Mutating a helical minibinder against a phasin domain

The binder covered a helical surface of a phasin domain-containing protein from Nitrobacteraceae, where exposed aromatic rings lay among small alanines, serines and threonines, with a few charged side chains nearby. All structures and effects on binding described here came from computational prediction, not from experiments at the bench.

Target sequence: MDRGTINMTDLSSIQQHLTAITTAQTDFAKSSFEASKAYFEKLATVKSSDKFTELTTEFAKSSQETFFAEATKIGELYRTFAQEAFKPITSSFLPK

Starting binder, 63 residues: SSEEEIEEIKAKIRELLALAEPYIEEIENNPIPNPEAIAKLQAINAKILKLIVKLFRIEKENQ

In silico complex, binder last:
Amino acid sequence: MDRGTINMTDLSSIQQHLTAITTAQTDFAKSSFEASKAYFEKLATVKSSDKFTELTTEFAKSSQETFFAEATKIGELYRTFAQEAFKPITSSFLPK
Amino acid sequence: SSEEEIEEIKAKIRELLALAEPYIEEIENNPIPNPEAIAKLQAINAKILKLIVKLFRIEKENQ
Repeated sequence: MDRGTINMTDLSSIQQHLTAITTAQTDFAKSSFEASKAYFEKLATVKSSDKFTELTTEFAKSSQETFFAEATKIGELYRTFAQEAFKPITSSFLPK
Repeated sequence: SSEEEIEEIKAKIRELLALAEPYIEEIENNPIPNPEAIAKLQAINAKILKLIVKLFRIEKENQ
């Protein structure tokens, strides 16, 4: 019988951070895809060259802004995860 | 021709949209989706975005 000597609080905190990262990646992947799909469907029905250029330029700008914001958010979640992953070692012999 | 290239790119985007459907379904049906499904969806969307940029370049050159 495995007695389960793992510190459940430390494992739970690490798992919560991994879940937050996965959730953020999932939300970004889904919303980014849906935005691309919706934009392509609009683009496919446009008959004016000027409207085509306008819609594509707006989409490219919006997508770049969204991508940068979400990449920053996910990067911060990874940084926080790394801090928590190494915290038990630091806490165990430098409690100050 | 430009028109043929545009239609080939549109057809490829439609194929990529269809390829994404099972990964979208997994993400929508699971609170904790398979990480591979997330990565696959991201890769497919990156290909779609690259093709959209290519459409933009072709249309810009036709002006």

The binder used two helices to cover the target's Phe33, Phe40 and Phe59, mostly with leucines and isoleucines. Each design was made from, and compared with, the best one so far, called the template. Mutations always refer to the binder.

The first design, I27Y, replaced an isoleucine late in helix 1 that rested against the target's Thr26. It ranked worse and was not kept. The binder could not be placed reliably, so the tyrosine's contacts were unknown, but its larger ring may have fitted this edge of the site poorly.

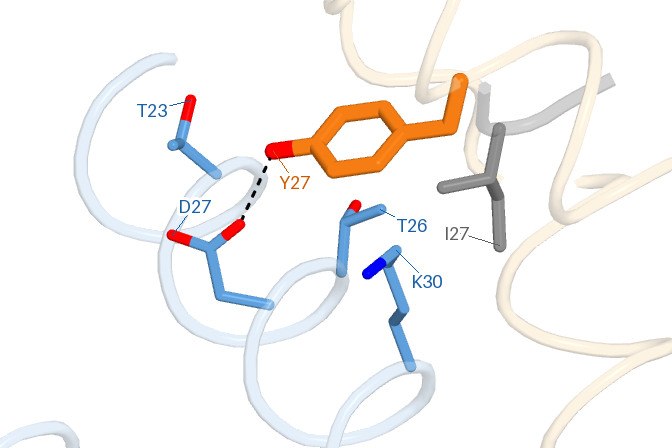
I27Y beside target Thr26, Asp27 and Lys30, with the old side chain in gray, the new one in orange and target residues in blue. These views use one predicted model apiece and draw its polar contacts as dashes; the text counts only contacts that most of the models share.

L41F changed a helix 2 leucine that touched the target's Ala29 and Phe33. The result was a large predicted loss, with no dependable model of the complex. Phenylalanine is also hydrophobic, which suggested that size or shape mattered here.

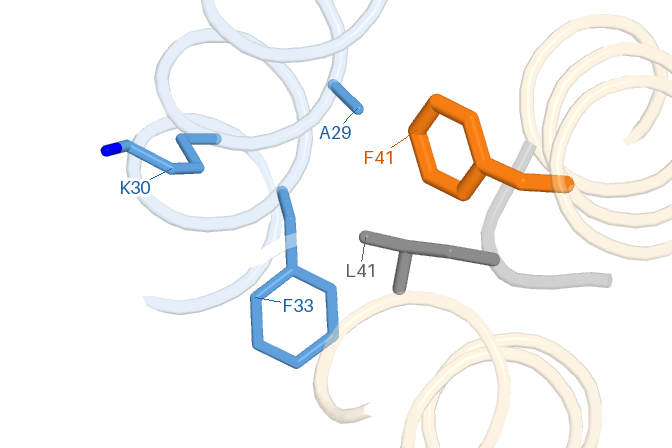
L41F with target Ala29, Lys30 and Phe33.

L41E exchanged the same leucine, still against target Ala29 and Phe33, for an acidic residue. This design ranked far worse, and its position on the target was uncertain. A carboxylate is costly to strip of water, and a methyl group and a phenyl ring would probably offer little in return.

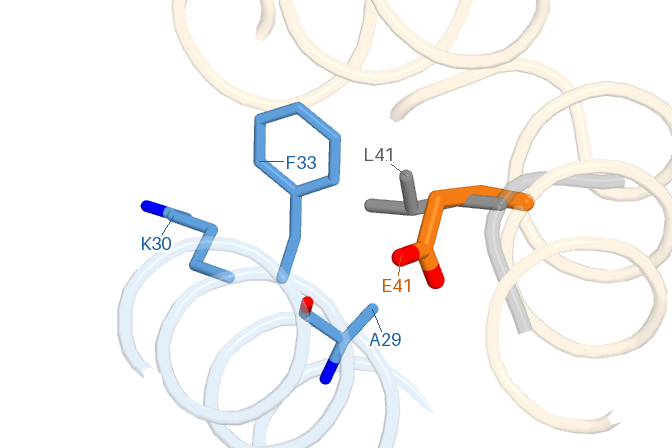
L41E with target Ala29, Lys30 and Phe33.

L41Y put tyrosine at that contact with target Ala29 and Phe33. It was expected to be a much weaker binder, and no trustworthy arrangement emerged. With both rings and a charge disfavored, the position seemed to need a moderately sized aliphatic side chain, and Leu41 stayed.

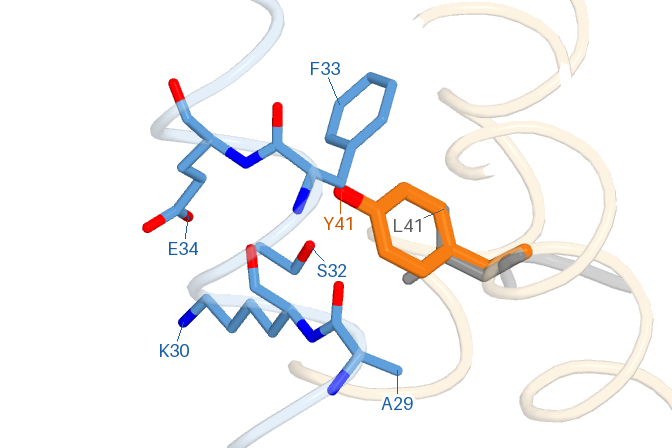
L41Y, overlaid on the template's pose, near target Ala29, Ser32 and Phe33.

K12R+L49P+F56Y altered both helices. Binder Lys12 had no lasting target contact, while Leu49 and Phe56 in helix 2 met the target's Phe59 and Thr56, respectively. The ranking hardly moved, and the template was retained. Neither Arg12 nor Pro49 engaged the target consistently, whereas Tyr56 kept target Thr56 and added target Phe52. Proline usually strains a helix, so gains and losses may have cancelled.

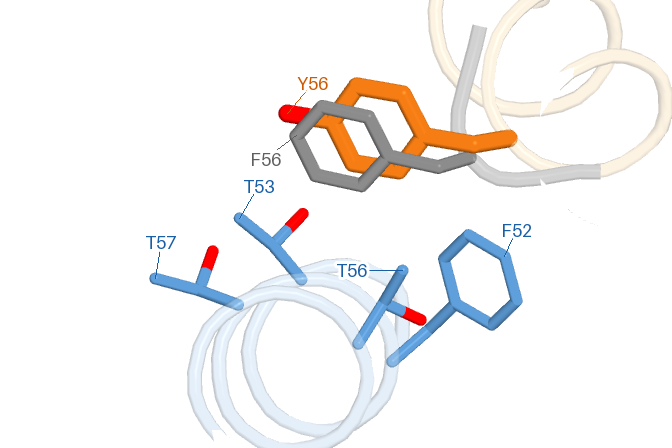
F56Y with target Phe52, Thr53 and Thr56.

I52F enlarged a helix 2 residue that leaned on the target's Phe59. It brought a large predicted gain and became the template. The new ring kept that contact and also reached target Ser36, Tyr39 and Phe40, probably filling space among the aromatic side chains that isoleucine had left open. Nearby, binder Asn45 traded a hydrogen bond with target Ser36 for one with the backbone of target Ala29. Both chains now had a Phe52.

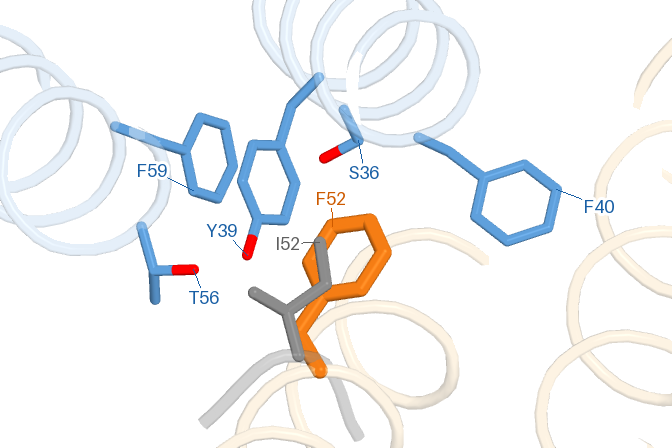
I52F among target Ser36, Tyr39, Phe40 and Phe59.

R14H+A20L+I24T ran along helix 1, where Arg14 lay against the target's Phe40, and Ala20 and Ile24 against its Phe33. The design ranked far worse and yielded no reliable contacts. Crowding at position 20 or lost hydrophobic surface at 24 could have contributed, but the mutations could not be separated.

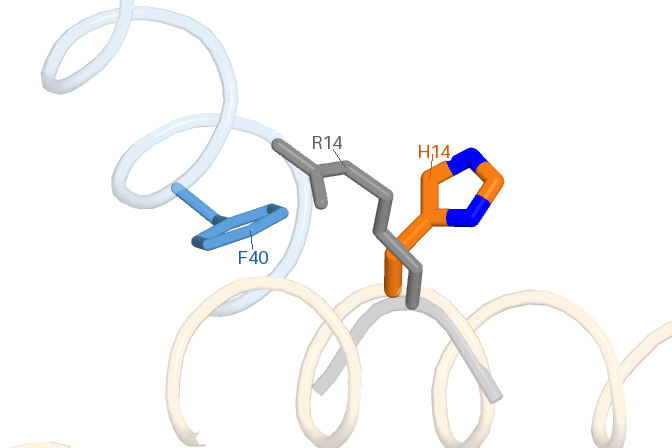
R14H, overlaid on the template's pose, beside target Phe40.

I24M+N30D+F52I changed the binder's Ile24, next to target Phe33, its loop residue Asn30, which had no regular partner, and its Phe52, among target Ser36, Tyr39, Phe40 and Phe59. A predicted loss followed, and the template stood. Met24 spread across target Lys30, Phe33 and Glu34, and Asp30 remained unengaged, but Ile52 retained only target Tyr39. Given the result of I52F alone, removing the ring was a likely cause.

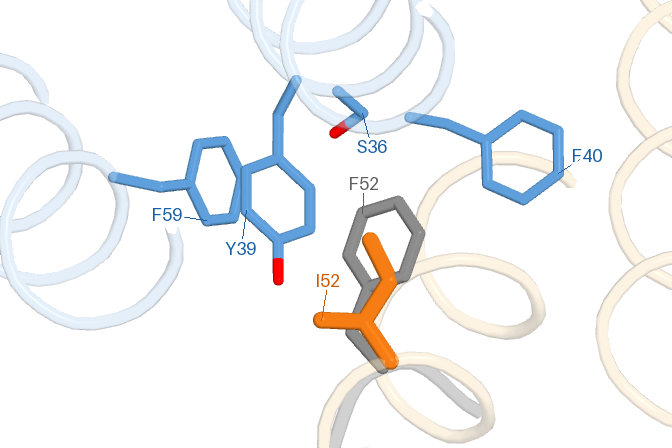
F52I with target Ser36, Tyr39, Phe40 and Phe59.

L17K+A20W+I24D replaced helix 1 residues that all touched the target's Phe33, with Leu17 also reaching its Lys37 and Phe40. This design was expected to be a far weaker binder, and the model could not settle where it sat. Two charges and a bulky ring plausibly disrupted the hydrophobic face of the helix.

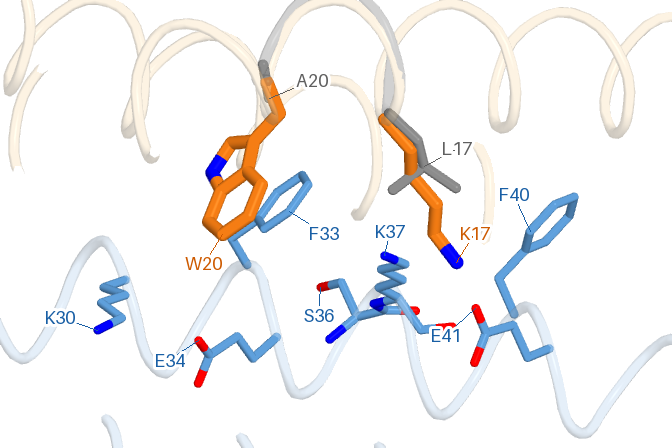
L17K+A20W, overlaid on the template's pose, near target Phe33, Lys37 and Phe40.

F52M swapped the binder's ring between target Ser36, Tyr39, Phe40 and Phe59 for a flexible chain. It ranked worse, so phenylalanine stayed. Methionine touched the same residues, and binder Asn45 moved its hydrogen bonding from the target's Ala29 backbone to Ser32 and Ser36. These contacts did not explain the loss, though methionine may have filled the space less snugly or paid more to be held still.

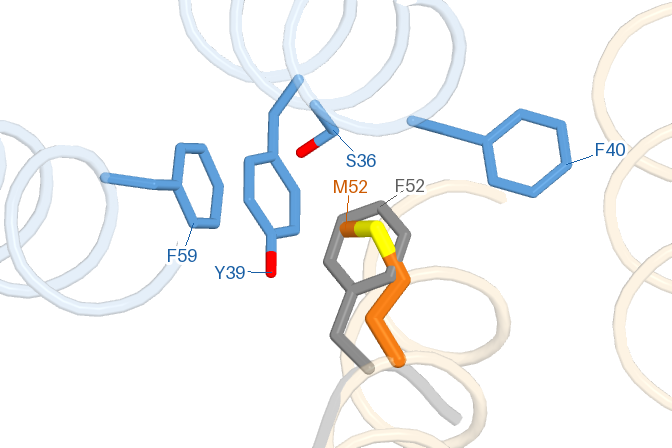
F52M with target Ser36, Tyr39, Phe40 and Phe59.

A20L on its own enlarged the helix 1 alanine facing the target's Phe33. The predicted loss was large, and the binding arrangement was unresolved. There was probably too little room for leucine beside the ring. This mutation alone could have accounted for the result of R14H+A20L+I24T, although that did not show the other two to be harmless.

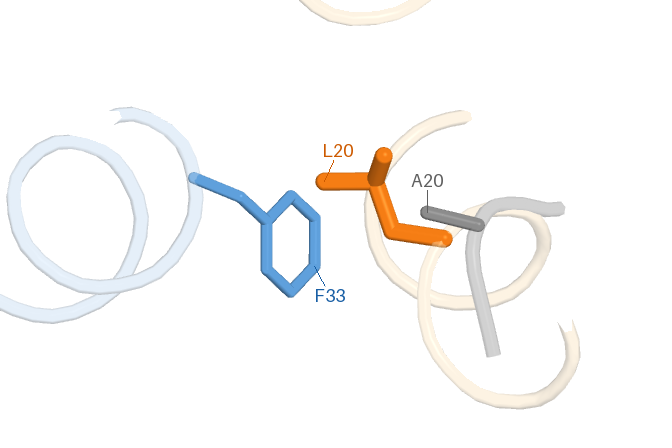
A20L, overlaid on the template's pose, beside target Phe33.

I38W+L41Y+N45L altered the early part of helix 2. Ile38 grazed the target's Thr22, Gln25, Thr26 and Ala29, Leu41 met its Ala29 and Phe33, and Asn45 bonded to its Ala29 backbone while touching Phe33. The combination ranked far worse, with no credible placement. L41Y had already been very costly alone, so little could be concluded about its companions.

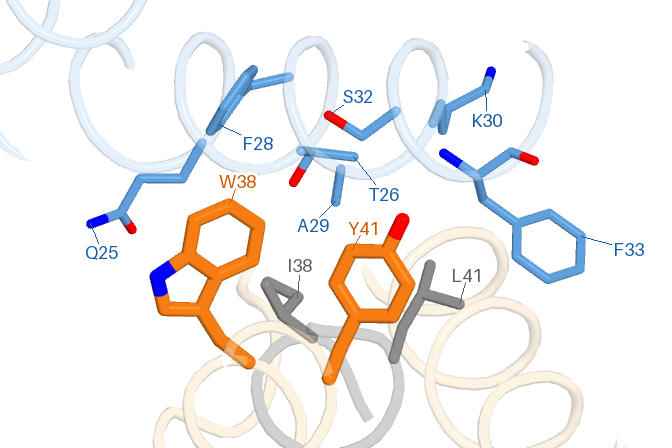
I38W+L41Y with target Gln25, Thr26, Ala29 and Phe33.

I48T put a smaller, more polar residue in place of a helix 2 isoleucine that contacted the target's Phe33. Predicted binding was essentially unchanged, and the mutation was not adopted. Thr48 only brushed target Ser36, suggesting that the original contact had contributed little.

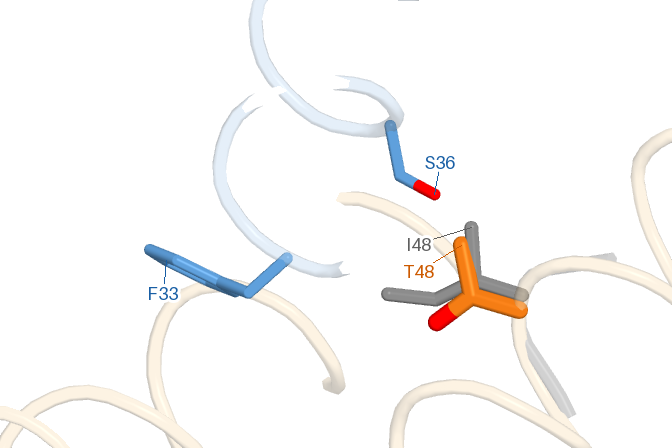
I48T with target Phe33 and Ser36.

Q42E+F52L+V53A also lay in helix 2. Binder Gln42 touched target Ala29, binder Phe52 sat among target Ser36, Tyr39, Phe40 and Phe59, and Val53 had no persistent contact. The design ranked about level with the template and did not replace it. Glu42 still met target Ala29, Ala53 stayed unengaged, and Leu52 kept all the ring's partners except Phe59. Leucine, being branched and less flexible than methionine, may have been an adequate substitute, or the other mutations may have offset a loss.

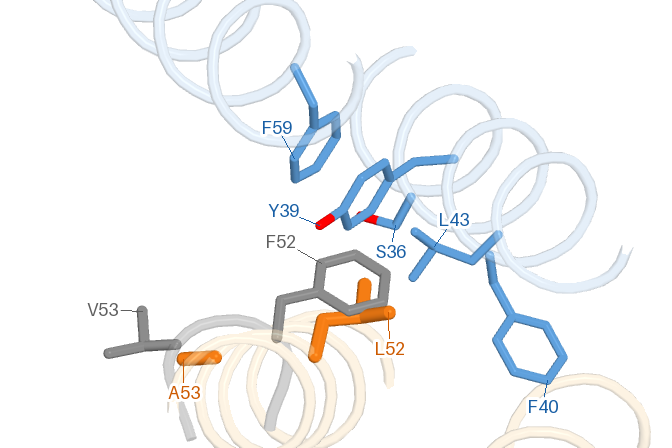
F52L+V53A with target Tyr39, Phe40, Leu43 and Phe59.

L49S shortened the binder leucine next to the target's Phe59. There was no clear predicted gain or loss, and the template remained. Ser49 made no consistent contact and binder Ile48 left target Phe33, while binder Glu21 formed a salt bridge with target Lys37. Together with the earlier proline design, this suggested that Leu49 was dispensable.

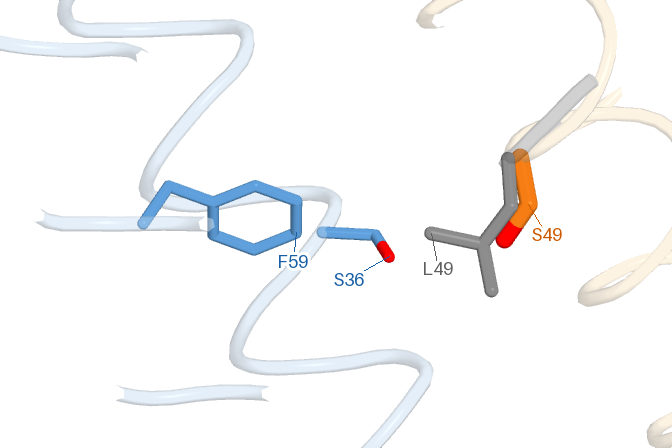
L49S with target Ser36 and Phe59.

L17I+N45W+Q63L changed the binder's Leu17, which spanned target Phe33, Lys37 and Phe40, its Asn45, at target Ala29 and Phe33, and its terminal Gln63, hydrogen-bonded to target Ser49. A much weaker binder was predicted, with too uncertain a structure to read contacts from. Tryptophan may have been too large so near the target's backbone, but it was never tried alone.

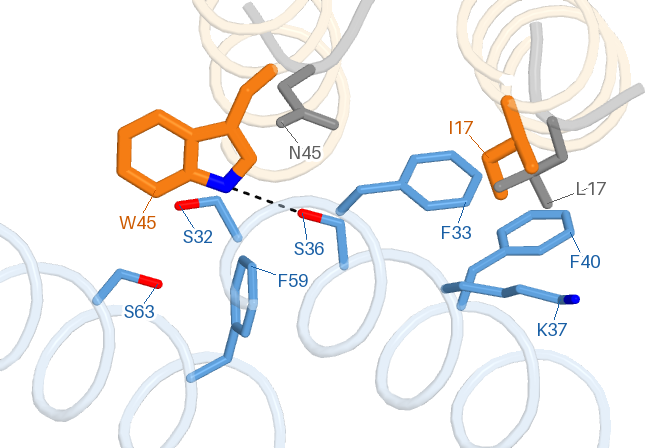
L17I+N45W with target Ser32, Phe33, Ser36 and Phe40.

I13M+L17I+A20G reshaped helix 1, where Ile13 touched the target's Phe40, Leu17 its Phe33, Lys37 and Phe40, and Ala20 its Phe33. It ranked better and became the template. Met13 and Ile17 kept their predecessors' partners, while Gly20 only skimmed Phe33. Binder Ile6, Lys10 and Glu21 gained contacts with target Phe52, Leu43 and Phe33, respectively, as binder Ile27, Leu49 and Phe52 lost theirs with target Thr26, Phe59 and Ser36. The helices may have settled differently, though no single mutation could be credited. L17I was evidently acceptable in this company.

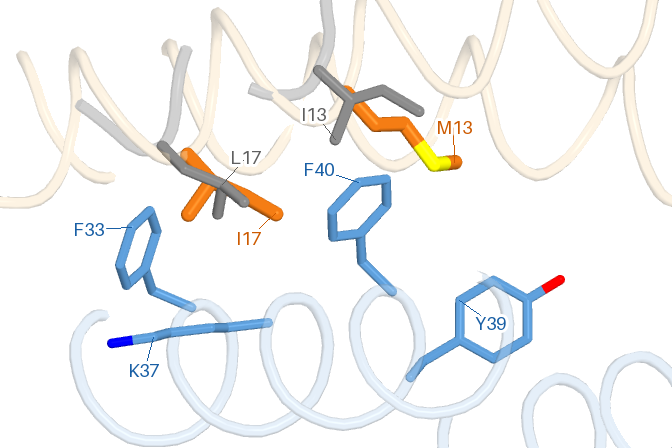
I13M+L17I with target Phe33, Lys37, Tyr39 and Phe40.

N45D placed a charge where binder Asn45 bonded to the target's Ala29 backbone and touched its Ser32 and Phe33. It ranked about the same and was not carried forward. Aspartate's side chain cannot donate a hydrogen bond to a backbone carbonyl, and it bonded instead to target Ser32 and Ser36. Binder Ile17, Glu21 and Ile44 lost touch with target Phe33, while Gln42 and Leu49 picked up target Ala29 and Phe59. The exchanges apparently balanced.

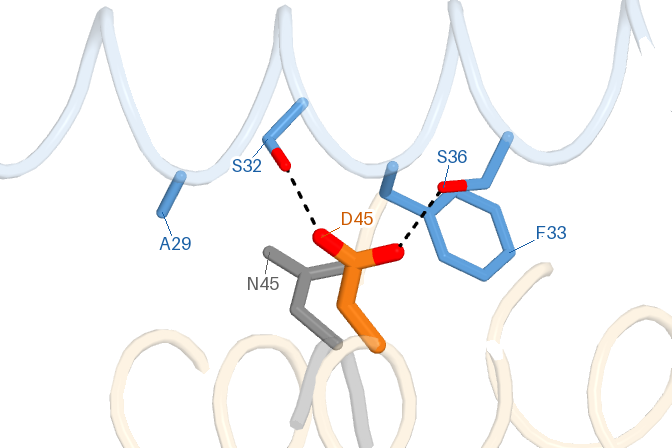
N45D with target Ala29, Ser32, Phe33 and Ser36.

The best design overall was I13M+L17I+A20G+I52F, which ranked far better than the start and had a confidently predicted interface.

Final sequence: SSEEEIEEIKAKMRELIALGEPYIEEIENNPIPNPEAIAKLQAINAKILKLFVKLFRIEKENQ

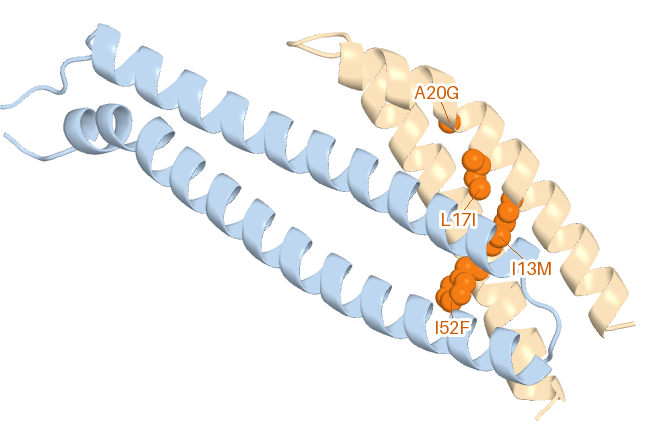
The whole final complex, with the target in pale blue, the binder in pale orange and side chains that differ from the start as orange spheres.

The predictions favored a closely fitted hydrophobic face over the target's aromatic residues. The clearest gain came from phenylalanine at binder position 52, which ended against target Tyr39, Thr56, Phe59 and Ala60. Isoleucine and methionine ranked worse there, and leucine held level in the one combination that contained it. Around target Phe33, the predictions favored leucine at binder position 41 and a very small residue, alanine or glycine, at 20. Nonpolar side chains at binder positions 13, 17 and 24 covered the stretch from target Phe40 to Phe33, although their individual preferences were not isolated. Binder position 45 suited a small hydrogen-bonding residue, either asparagine or aspartate, while 48 and 49 each tolerated a smaller polar one. The changes to avoid, according to the predictions, were a ring or a negative charge at 41, bulk at 20 and tyrosine at 27.